# Reading nanobody substitutions against a chalcone isomerase domain

The target is a chalcone isomerase domain-containing protein from Aquabacterium.

Target sequence: MNRSRLATAALVACLTFTANSALAVREVGAARFEDTHAVAGQNLVLNGAGMRVKMIIKVYAVALYLPRKEATTAGVLAQGGPKRIQIVMLRDVPADKLGESLVDGIKANTTESERGALQARIDELEKAMIALGEARKGAMIQLDYLPGTGTRITLSGRPVMRDVPGEDFYRALLKIWLGDKPADGDLRARMLGAD

Starting nanobody, numbered sequentially: QVQLQESGGGLVQAGGSLRLSCAASEHAEHILITGWFRQAPGKEREFVAAIDLDGGEKYYADSVKGRFTISRDNAKRTQYLQMSSLKPEDTAVYYCAALVEKYRGEGYEDTIYWGQGTQVTVSS

The two are predicted to dock like this:
Amino acid sequence: MNRSRLATAALVACLTFTANSALAVREVGAARFEDTHAVAGQNLVLNGAGMRVKMIIKVYAVALYLPRKEATTAGVLAQGGPKRIQIVMLRDVPADKLGESLVDGIKANTTESERGALQARIDELEKAMIALGEARKGAMIQLDYLPGTGTRITLSGRPVMRDVPGEDFYRALLKIWLGDKPADGDLRARMLGAD
Amino acid sequence: QVQLQESGGGLVQAGGSLRLSCAASEHAEHILITGWFRQAPGKEREFVAAIDLDGGEKYYADSVKGRFTISRDNAKRTQYLQMSSLKPEDTAVYYCAALVEKYRGEGYEDTIYWGQGTQVTVSS
């Protein structure tokens, strides 16, 4: 009797240890996001994650990783250091349509003057997305800001294009989700830490 | 602005059939998804069926799969919900919905437009 209770206590201790490991992952639909990622030699923390949903169609899950948590767009844009936007596709999407959405989001959240400064880099992004063909369900797209280098974009671990210089370009990418005209207001709130 | 008008609701016996229609009074070039939701008394509005107009893929709630069929006549800007094998549990106000991706200068933001609803009552 007492030895079976000790075995039960040990099992509970093991479960609490495994529960600590489970706390390292945030689930959003079928997507899993780790609580931290190392980017440019710094550990980033998960600021928030949510799902892009069109009516009832789950298109992708997305997570924002920052050096420090921020609850406002202004705070995120002002924070220096590396950043990661991690997207997990929840359905197949033609890459040119995904690229079109990124470009439209940048245009919606930037002034004409800002777009003038960004236009060549926006055009390169769109061309690179067209060349990819399709973003399949389960594919991972990472948008990293690397201080001193610029923006690095990968699809399932493979580079999408050359690194894009300028933090202004990465700020424009952030505004797709966090700007005044986000694709999805609930998603913006969740990326900024709302549950 | 997209305006949606439902028709075809009514009273029907269990096991019966009914067809709902939803006509758009204005065609927006950016209608991406059209569909149906329903709300029973005391419950939250729930999804029934939808068509993704880019490719024609159809979606159904588990509770209606095999009994309901969604379709669209693009020329008439009208969508239909054919309901068969109706059950008392299908009793609800049915709402037509259209998702519009509005692109206005520098902005785009999804907006769902709703019809006023049509009552479907399934008697035992």
């Amino acid at each position: 009797m007492n030895r079976s209770r000790l075995a039960t206590a040990a099992l509970v201790a093991c479960l609490t240890f495994t529960a600590n490991s489970a706390l390292a992952v945030r689930e959003v639909g079928a997507a899993r996001f780790e609580d931290t990622h190392a980017v440019a030699g710094q550990n980033l923390v998960l600021n928030g994650a949510g799902m892009r949903v069109k009516m009832i169609i789950k298109v992708y899950a997305v997570a924002l990783y920052l050096p420090r948590k921020e609850a406002t767009t202004a705070g995120v844009l002002a924070q220096g250091g590396p950043k990661r936007i991690q997207i997990v596709m929840l359905r197949d999407v033609p890459a040119d349509k995904l690229g079109e959405s990124l470009v439209d989001g940048i245009k919606a959240n930037t002034t004409e003057s800002e777009r003038g400064a960004l236009q060549a880099r926006i055009d390169e992004l769109e061309k690179a997305m067209i060349a990819l063909g399709e973003a399949r369900k389960g594919a991972m797209i990472q948008l990293d800001y690397l201080p001193g280098t610029g923006t690095r974009i990968t699809l399932s671990g493979r580079p999408v294009m050359r690194d894009v210089p300028g933090e202004d370009f990465y700020r424009a990418l952030l505004k797709i989700w966090l700007g005044d005209k986000p694709a999805d207001g609930d998603l913006r709130a969740r990326m900024l830490g709302a549950d | 602005q997209v305006q949606l008008q439902e028709s075809g609701g009514g009273l029907v016996q269990a096991g019966g059939s009914l067809r709902l229609s939803c006509a758009a009074s204005e065609h927006a070039e950016h209608i991406l998804i059209t569909g149906w939701f329903r709300q029973a008394p005391g419950k939250e509005r729930e999804f029934v069926a939808a068509i993704d107009l880019d490719g024609g893929e159809k979606y159904y709630a588990d509770s209606v799969k095999g009994r309901f069929t969604i379709s669209r006549d693009n020329a008439k800007r009208t969508q239909y919900l054919q309901m068969s094998s109706l059950k008392p549990e299908d009793t609800a106000v049915y709402y037509c919905a259209a998702l519009v991706e509005k692109y206005r200068g520098e902005g785009y933001e999804d907006t769902i437009y709703w019809g006023q609803g049509t009552q479907v009552t399934v008697s035992s």

All structures and effects here come from computed predictions, not measurements.

## 1. Leu99Trp + Glu101Lys + Ile112Val

In the binder's CDR3, Leu99 rests against target Lys54 and Met55, Ile112 touches target Met55, and Glu101 has no steady partner. What follows from changing all three?

The modelled interface deteriorates sharply, leaving no reliable pose. Tryptophan may be too bulky here. The starting design remains the baseline.

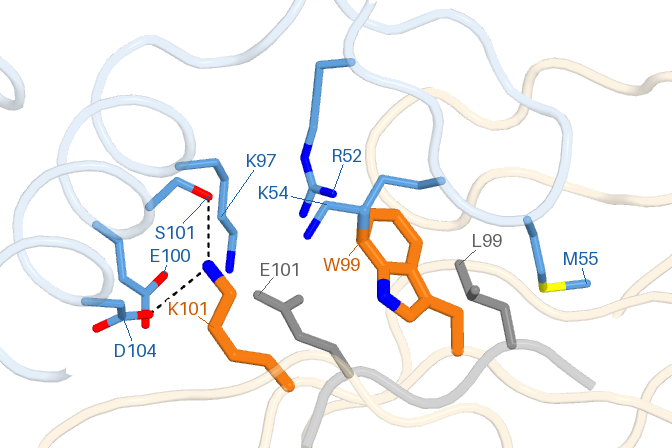
Leu99Trp and Glu101Lys near target Lys54, Met55, Glu100 and Asp104, with old side chains gray, new ones orange and target residues blue. Throughout, dashed lines are the polar contacts of just the one model drawn; the text counts only contacts that most of the models share.

## 2. Asp52Glu + Glu101Lys + Glu109Arg

CDR2's Asp52 touches target Ile57 and pairs with target Arg91, while binder Glu109 grazes target Pro182. How do a longer acid and two charge reversals fare?

Computed binding goes up, making this the baseline. Glu52 keeps both contacts, and Lys101 forms salt bridges with target Glu100 and Asp104. Positive charge probably suits this acidic helix.

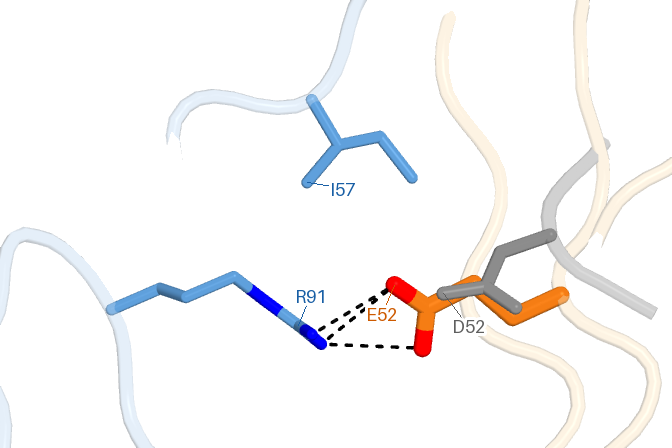
Asp52Glu beside target Ile57 and Arg91.

## 3. Gly107Ala + Tyr108Arg + Asp110Glu

Within CDR3, Gly107 brushes target Lys181, Tyr108 lies on target Asp104 and Ala108, and Asp110 pairs with target Arg52. What does reshaping this stretch do?

The modelled interaction gets stronger, and all three substitutions carry forward. Ala107 packs against target Lys107 and Ala108, Arg108 bridges target Glu100 and Asp104, and the longer Glu110 reaches both target Arg52 and Lys54. Better charge matching is a likely contributor.

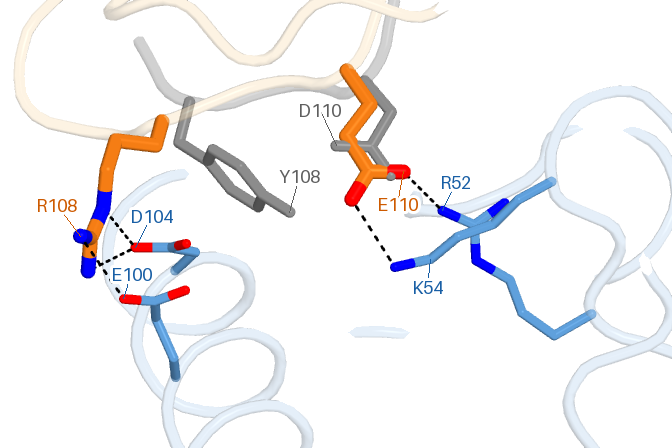
Tyr108Arg and Asp110Glu with target Arg52, Lys54, Glu100 and Asp104, the old binder laid onto the new pose.

## 4. Tyr59Ile + Arg109Tyr

CDR2's Tyr59 covers target Ile56 and Ile57. Binder Arg109 touches target Ala108 and hydrogen-bonds to the backbone of target Lys181 and Pro182. Can other side chains serve?

This mutant is expected to be a weaker binder. Ile59 reaches only target Ile57, and Tyr109 finds no steady partner. Either loss could matter.

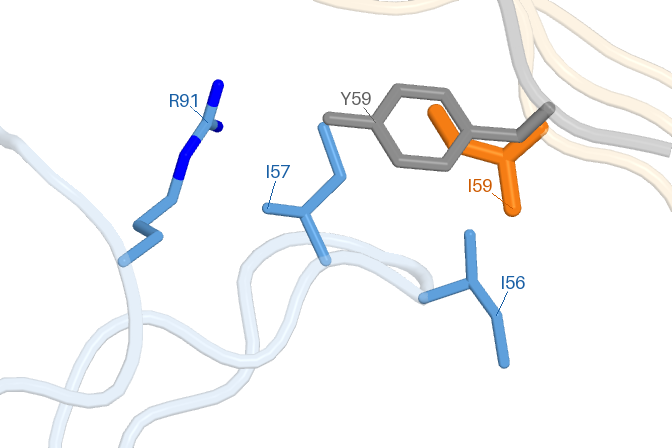
Tyr59Ile with target Ile56, Ile57 and Arg91.

## 5. Glu106Leu + Arg108Tyr + Arg109Gln

Binder Glu106 pairs with target Arg115 but lies near the like-charged target Glu112. Arg108 holds the acidic helix, and Arg109 the target's backbone. What if all three become uncharged?

Computed binding goes down. Leu106 and Tyr108 still pack against the target, but their salt bridges vanish and Gln109 has no steady contact. Packing apparently cannot cover the combined polar losses.

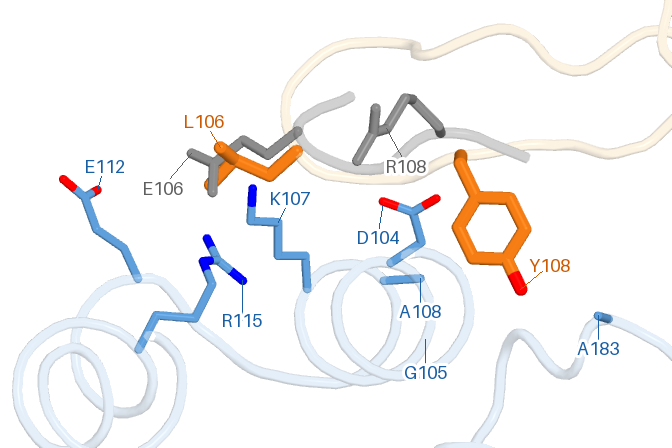
Arg108Tyr and Glu106Leu near target Asp104, Ala108, Glu112 and Arg115.

## 6. Thr34Ala + Glu106Val

CDR1's Thr34 has no steady target contact, and Glu106 still sits between attraction and repulsion. What do smaller, nonpolar residues bring?

The pair is predicted to be beneficial and joins the baseline. Ala34 only grazes target Met55, and Val106 target Lys107 and Arg115. Relief from repulsion by target Glu112 may outweigh the lost salt bridge, though Ala34 could also contribute.

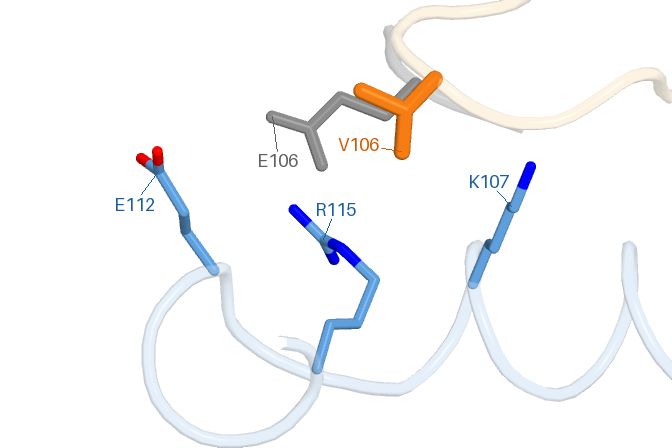
Glu106Val near target Lys107, Glu112 and Arg115.

## 7. Gly35Asn + Tyr59Ile + Arg108His

CDR1's Gly35 skims target Met55, Tyr59 covers the two target isoleucines, and Arg108 bridges target Glu100 and Asp104. How does the interface respond?

The modelled interaction gets much weaker. Asn35 packs against target Met55 and Ile59 keeps both contacts, but His108 makes no salt bridges and framework Phe37 loses target Ile56. Asparagine may disturb the hydrophobic patch.

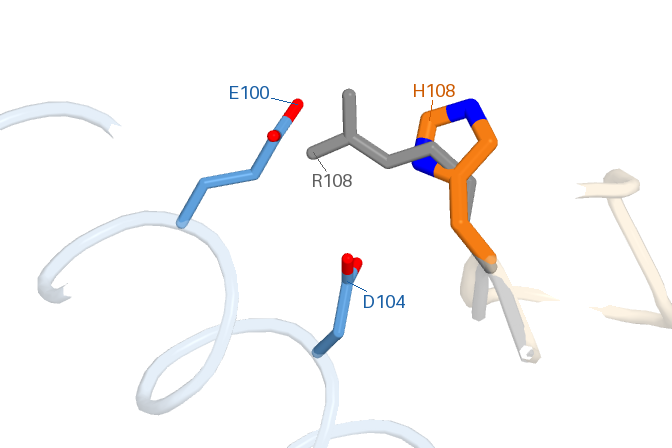
Arg108His beside target Glu100 and Asp104.

## 8. Val106His + Ala107Leu + Arg108Asn

Binder Val106 makes only glancing contacts, Ala107 nestles against target Asp104, Lys107 and Ala108, and Arg108 supplies salt bridges. Does a different fit to the helix help?

The combination is predicted to be deleterious. His106 hydrogen-bonds to target Arg115 and Asn108 to target Asp104, but position 108's salt bridges disappear. Leu107 retains only target Ala108, suggesting that a small residue fits better.

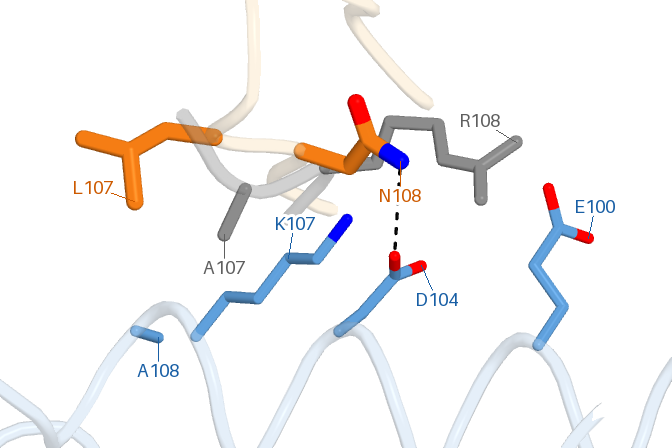
Arg108Asn and Ala107Leu with target Glu100, Asp104, Lys107 and Ala108.

## 9. Ala34Gly + Leu99Asn + Glu110Asp

Binder Ala34 grazes target Met55, Leu99 and Glu110 pack against target Lys54, and Glu110 pairs with target Arg52 and Lys54. What does trimming them do?

Computed binding goes down steeply. Asp110 keeps both salt bridges, but neither it nor Asn99 packs well against target Lys54, and binder Lys101 loses target Glu100. Losing leucine's hydrophobic support may unsettle CDR3.

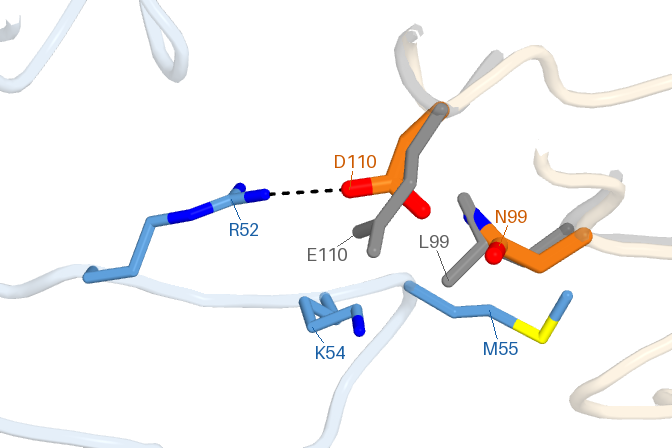
Glu110Asp and Leu99Asn near target Arg52, Lys54 and Met55.

## 10. Ala28Ile + Val106Glu + Arg108Tyr

CDR1's Ala28 has no steady contact, Val106 brushes target Lys107 and Arg115, and Arg108 engages both helix acids. What if two earlier residues return alongside an isoleucine?

This is expected to be a far weaker binder. Ile28 finds no partner. Glu106 pairs with target Lys107, but Tyr108 merely rests on target Asp104. A more negative loop probably suits the acidic helix poorly.

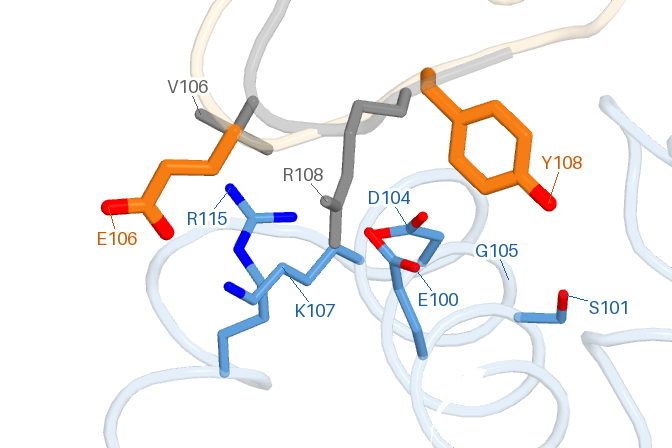
Arg108Tyr and Val106Glu near target Glu100, Asp104, Lys107 and Arg115.

## 11. Arg108Tyr + Glu110Tyr

Binder Arg108 pairs with target Glu100 and Asp104, and Glu110 with target Arg52 and Lys54. Can aromatic rings stand in?

The modelled interface deteriorates. Tyr108 hardly reaches target Asp104, while Tyr110 packs against and hydrogen-bonds to target Lys54. Losing both sets of salt bridges is the likely cost.

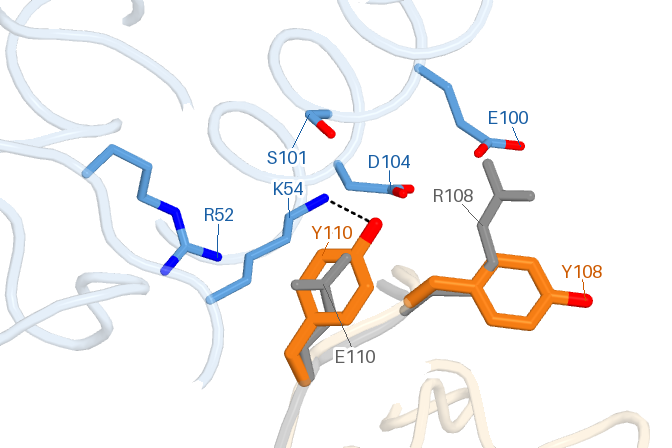
Glu110Tyr and Arg108Tyr with target Arg52, Lys54, Glu100 and Asp104.

## 12. Tyr59Leu + Ala97Phe

Binder Tyr59 spans target Ile56 and Ile57, while Ala97, at the base of CDR3, just reaches target Met55. What happens when bulk is redistributed?

The change is predicted to be strongly deleterious. Phe97 packs against target Met55, but binder Ile33 loses that residue, and both Leu59 and Phe37 miss target Ile56. The added ring may displace the target loop.

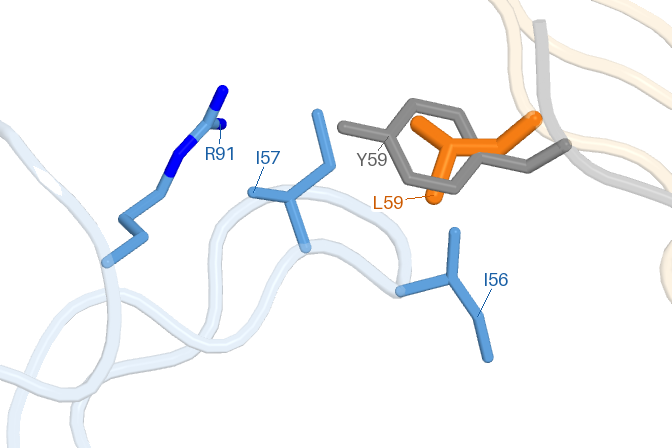
Tyr59Leu with target Ile56, Ile57 and Arg91.

## 13. Ile33Tyr + Ala107Arg

CDR1's Ile33 touches target Lys54, Met55 and Ile57, and binder Ala107 lies against the helix. Is there room for larger residues?

Computed binding goes down drastically, and no dependable pose emerges. Crowding at either site is plausible, but there are no contacts to confirm it.

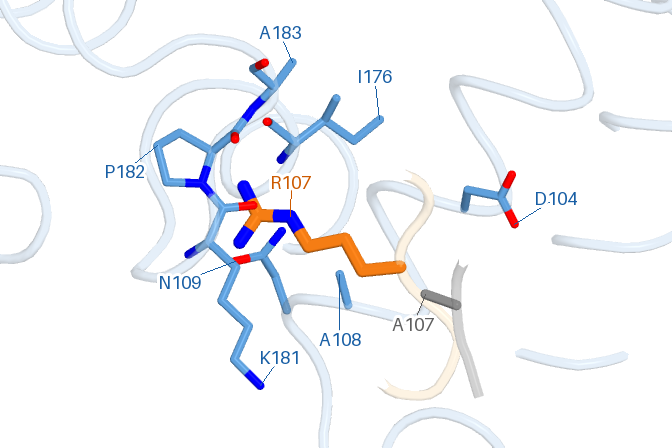
Ala107Arg near target Asp104, Ala108 and Lys181, with the mutant laid onto the baseline's pose.

## 14. Arg108Tyr + Glu110Asp + Ile112Leu

Binder Arg108 and Glu110 carry salt bridges, and Ile112 rests on target Met55. How does tyrosine fare with two conservative substitutions?

The result is predicted to be neutral, so the baseline stays. Tyr108 keeps a backbone hydrogen bond to target Asp104, Asp110 retains both bridges, and Leu112 grazes target Met55. New contacts from binder Val106 and Arg109 may compensate, so Arg108 appears replaceable in some settings.

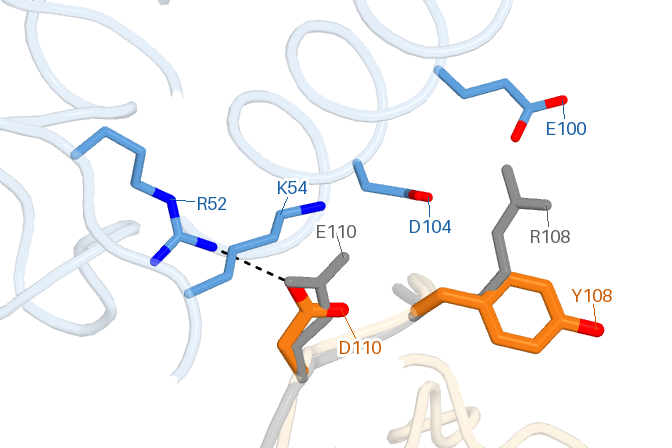
Glu110Asp and Arg108Tyr with target Arg52, Lys54, Glu100 and Asp104.

## 15. Val106Leu + Arg108Ser + Glu110Asp

Binder Val106 skims the helix, Arg108 lies along its acids, and Glu110 leans on target Lys54. What about serine in this neighbourhood?

The modelled interaction gets far weaker. Leu106 makes only glancing contacts, Ser108 hydrogen-bonds to target Asp104, and Asp110 keeps its bridges. Serine offers neither charge nor bulk, though the contacts do not fully explain the gap from mutant 14.

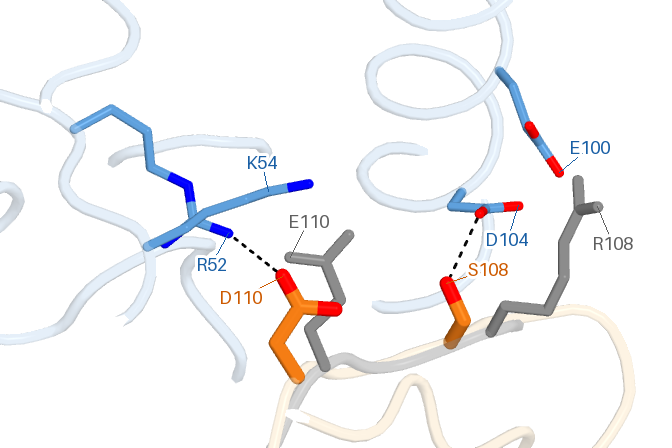
Arg108Ser and Glu110Asp with target Arg52, Lys54, Glu100 and Asp104.

## 16. Ile33Thr + Gly35Arg + Tyr59Arg

Binder Ile33, Gly35 and Tyr59 line the target loop from Met55 to Ile57. How do polar and charged residues do here?

The modelled interface deteriorates severely, with no trustworthy pose. Arginines probably fit poorly against this hydrophobic loop, especially with target Lys54 and Arg91 nearby.

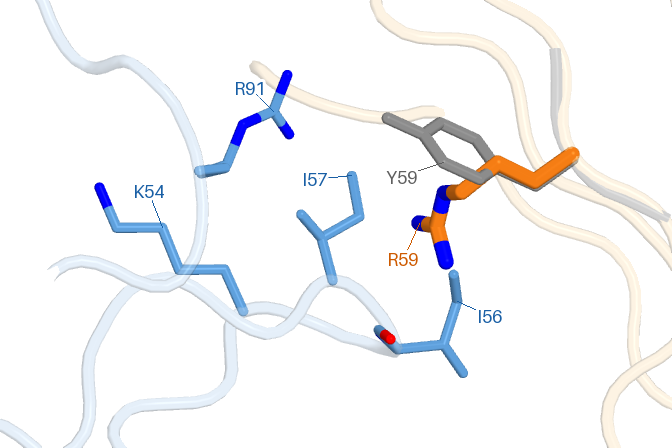
Tyr59Arg near target Lys54, Ile56, Ile57 and Arg91, with the mutant laid onto the baseline's pose.

## What the target asks of a binder

The best design is mutant 6, which also carries the substitutions of mutants 2 and 3. Its modelled interface is confident, and it is expected to be a much stronger binder than the start.

Final sequence: QVQLQESGGGLVQAGGSLRLSCAASEHAEHILIAGWFRQAPGKEREFVAAIELDGGEKYYADSVKGRFTISRDNAKRTQYLQMSSLKPEDTAVYYCAALVKKYRGVARRETIYWGQGTQVTVSS

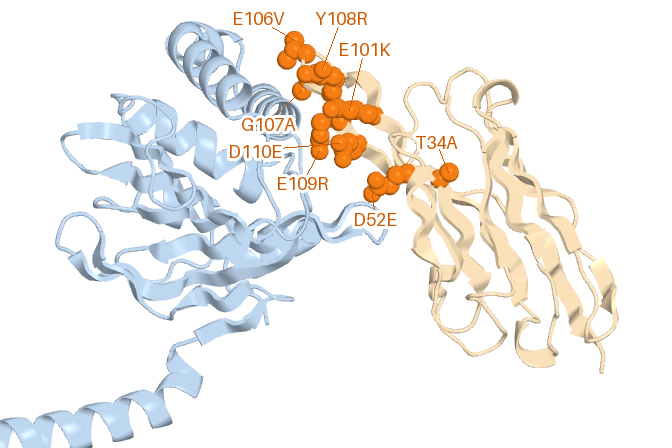
The final complex, target pale blue and binder pale orange, with side chains that differ from the start as orange spheres.

Since substitutions always came in groups, preferences at single positions are inferences. The predictions favor a hydrophobic cradle for target Met55, Ile56 and Ile57, built from binder Ile33, Phe37, Phe47, Tyr59 and Ile112, with Leu99 against target Lys54.

Around it, they favor complementary charges. Binder Glu52 and Glu57 face target Arg91, an acid at 110 meets target Arg52 and Lys54, and Lys101 and Arg108 face the target's Glu100 and Asp104 patch. Binder Arg109 reaches the backbone at target Pro182, while small, uncharged Val106 and Ala107 suit the helix.

The predictions argue against crowding or adding polarity to the cradle, replacing Tyr59, enlarging Ala107, restoring an acid at 106, and stripping several polar contacts from CDR3 at once.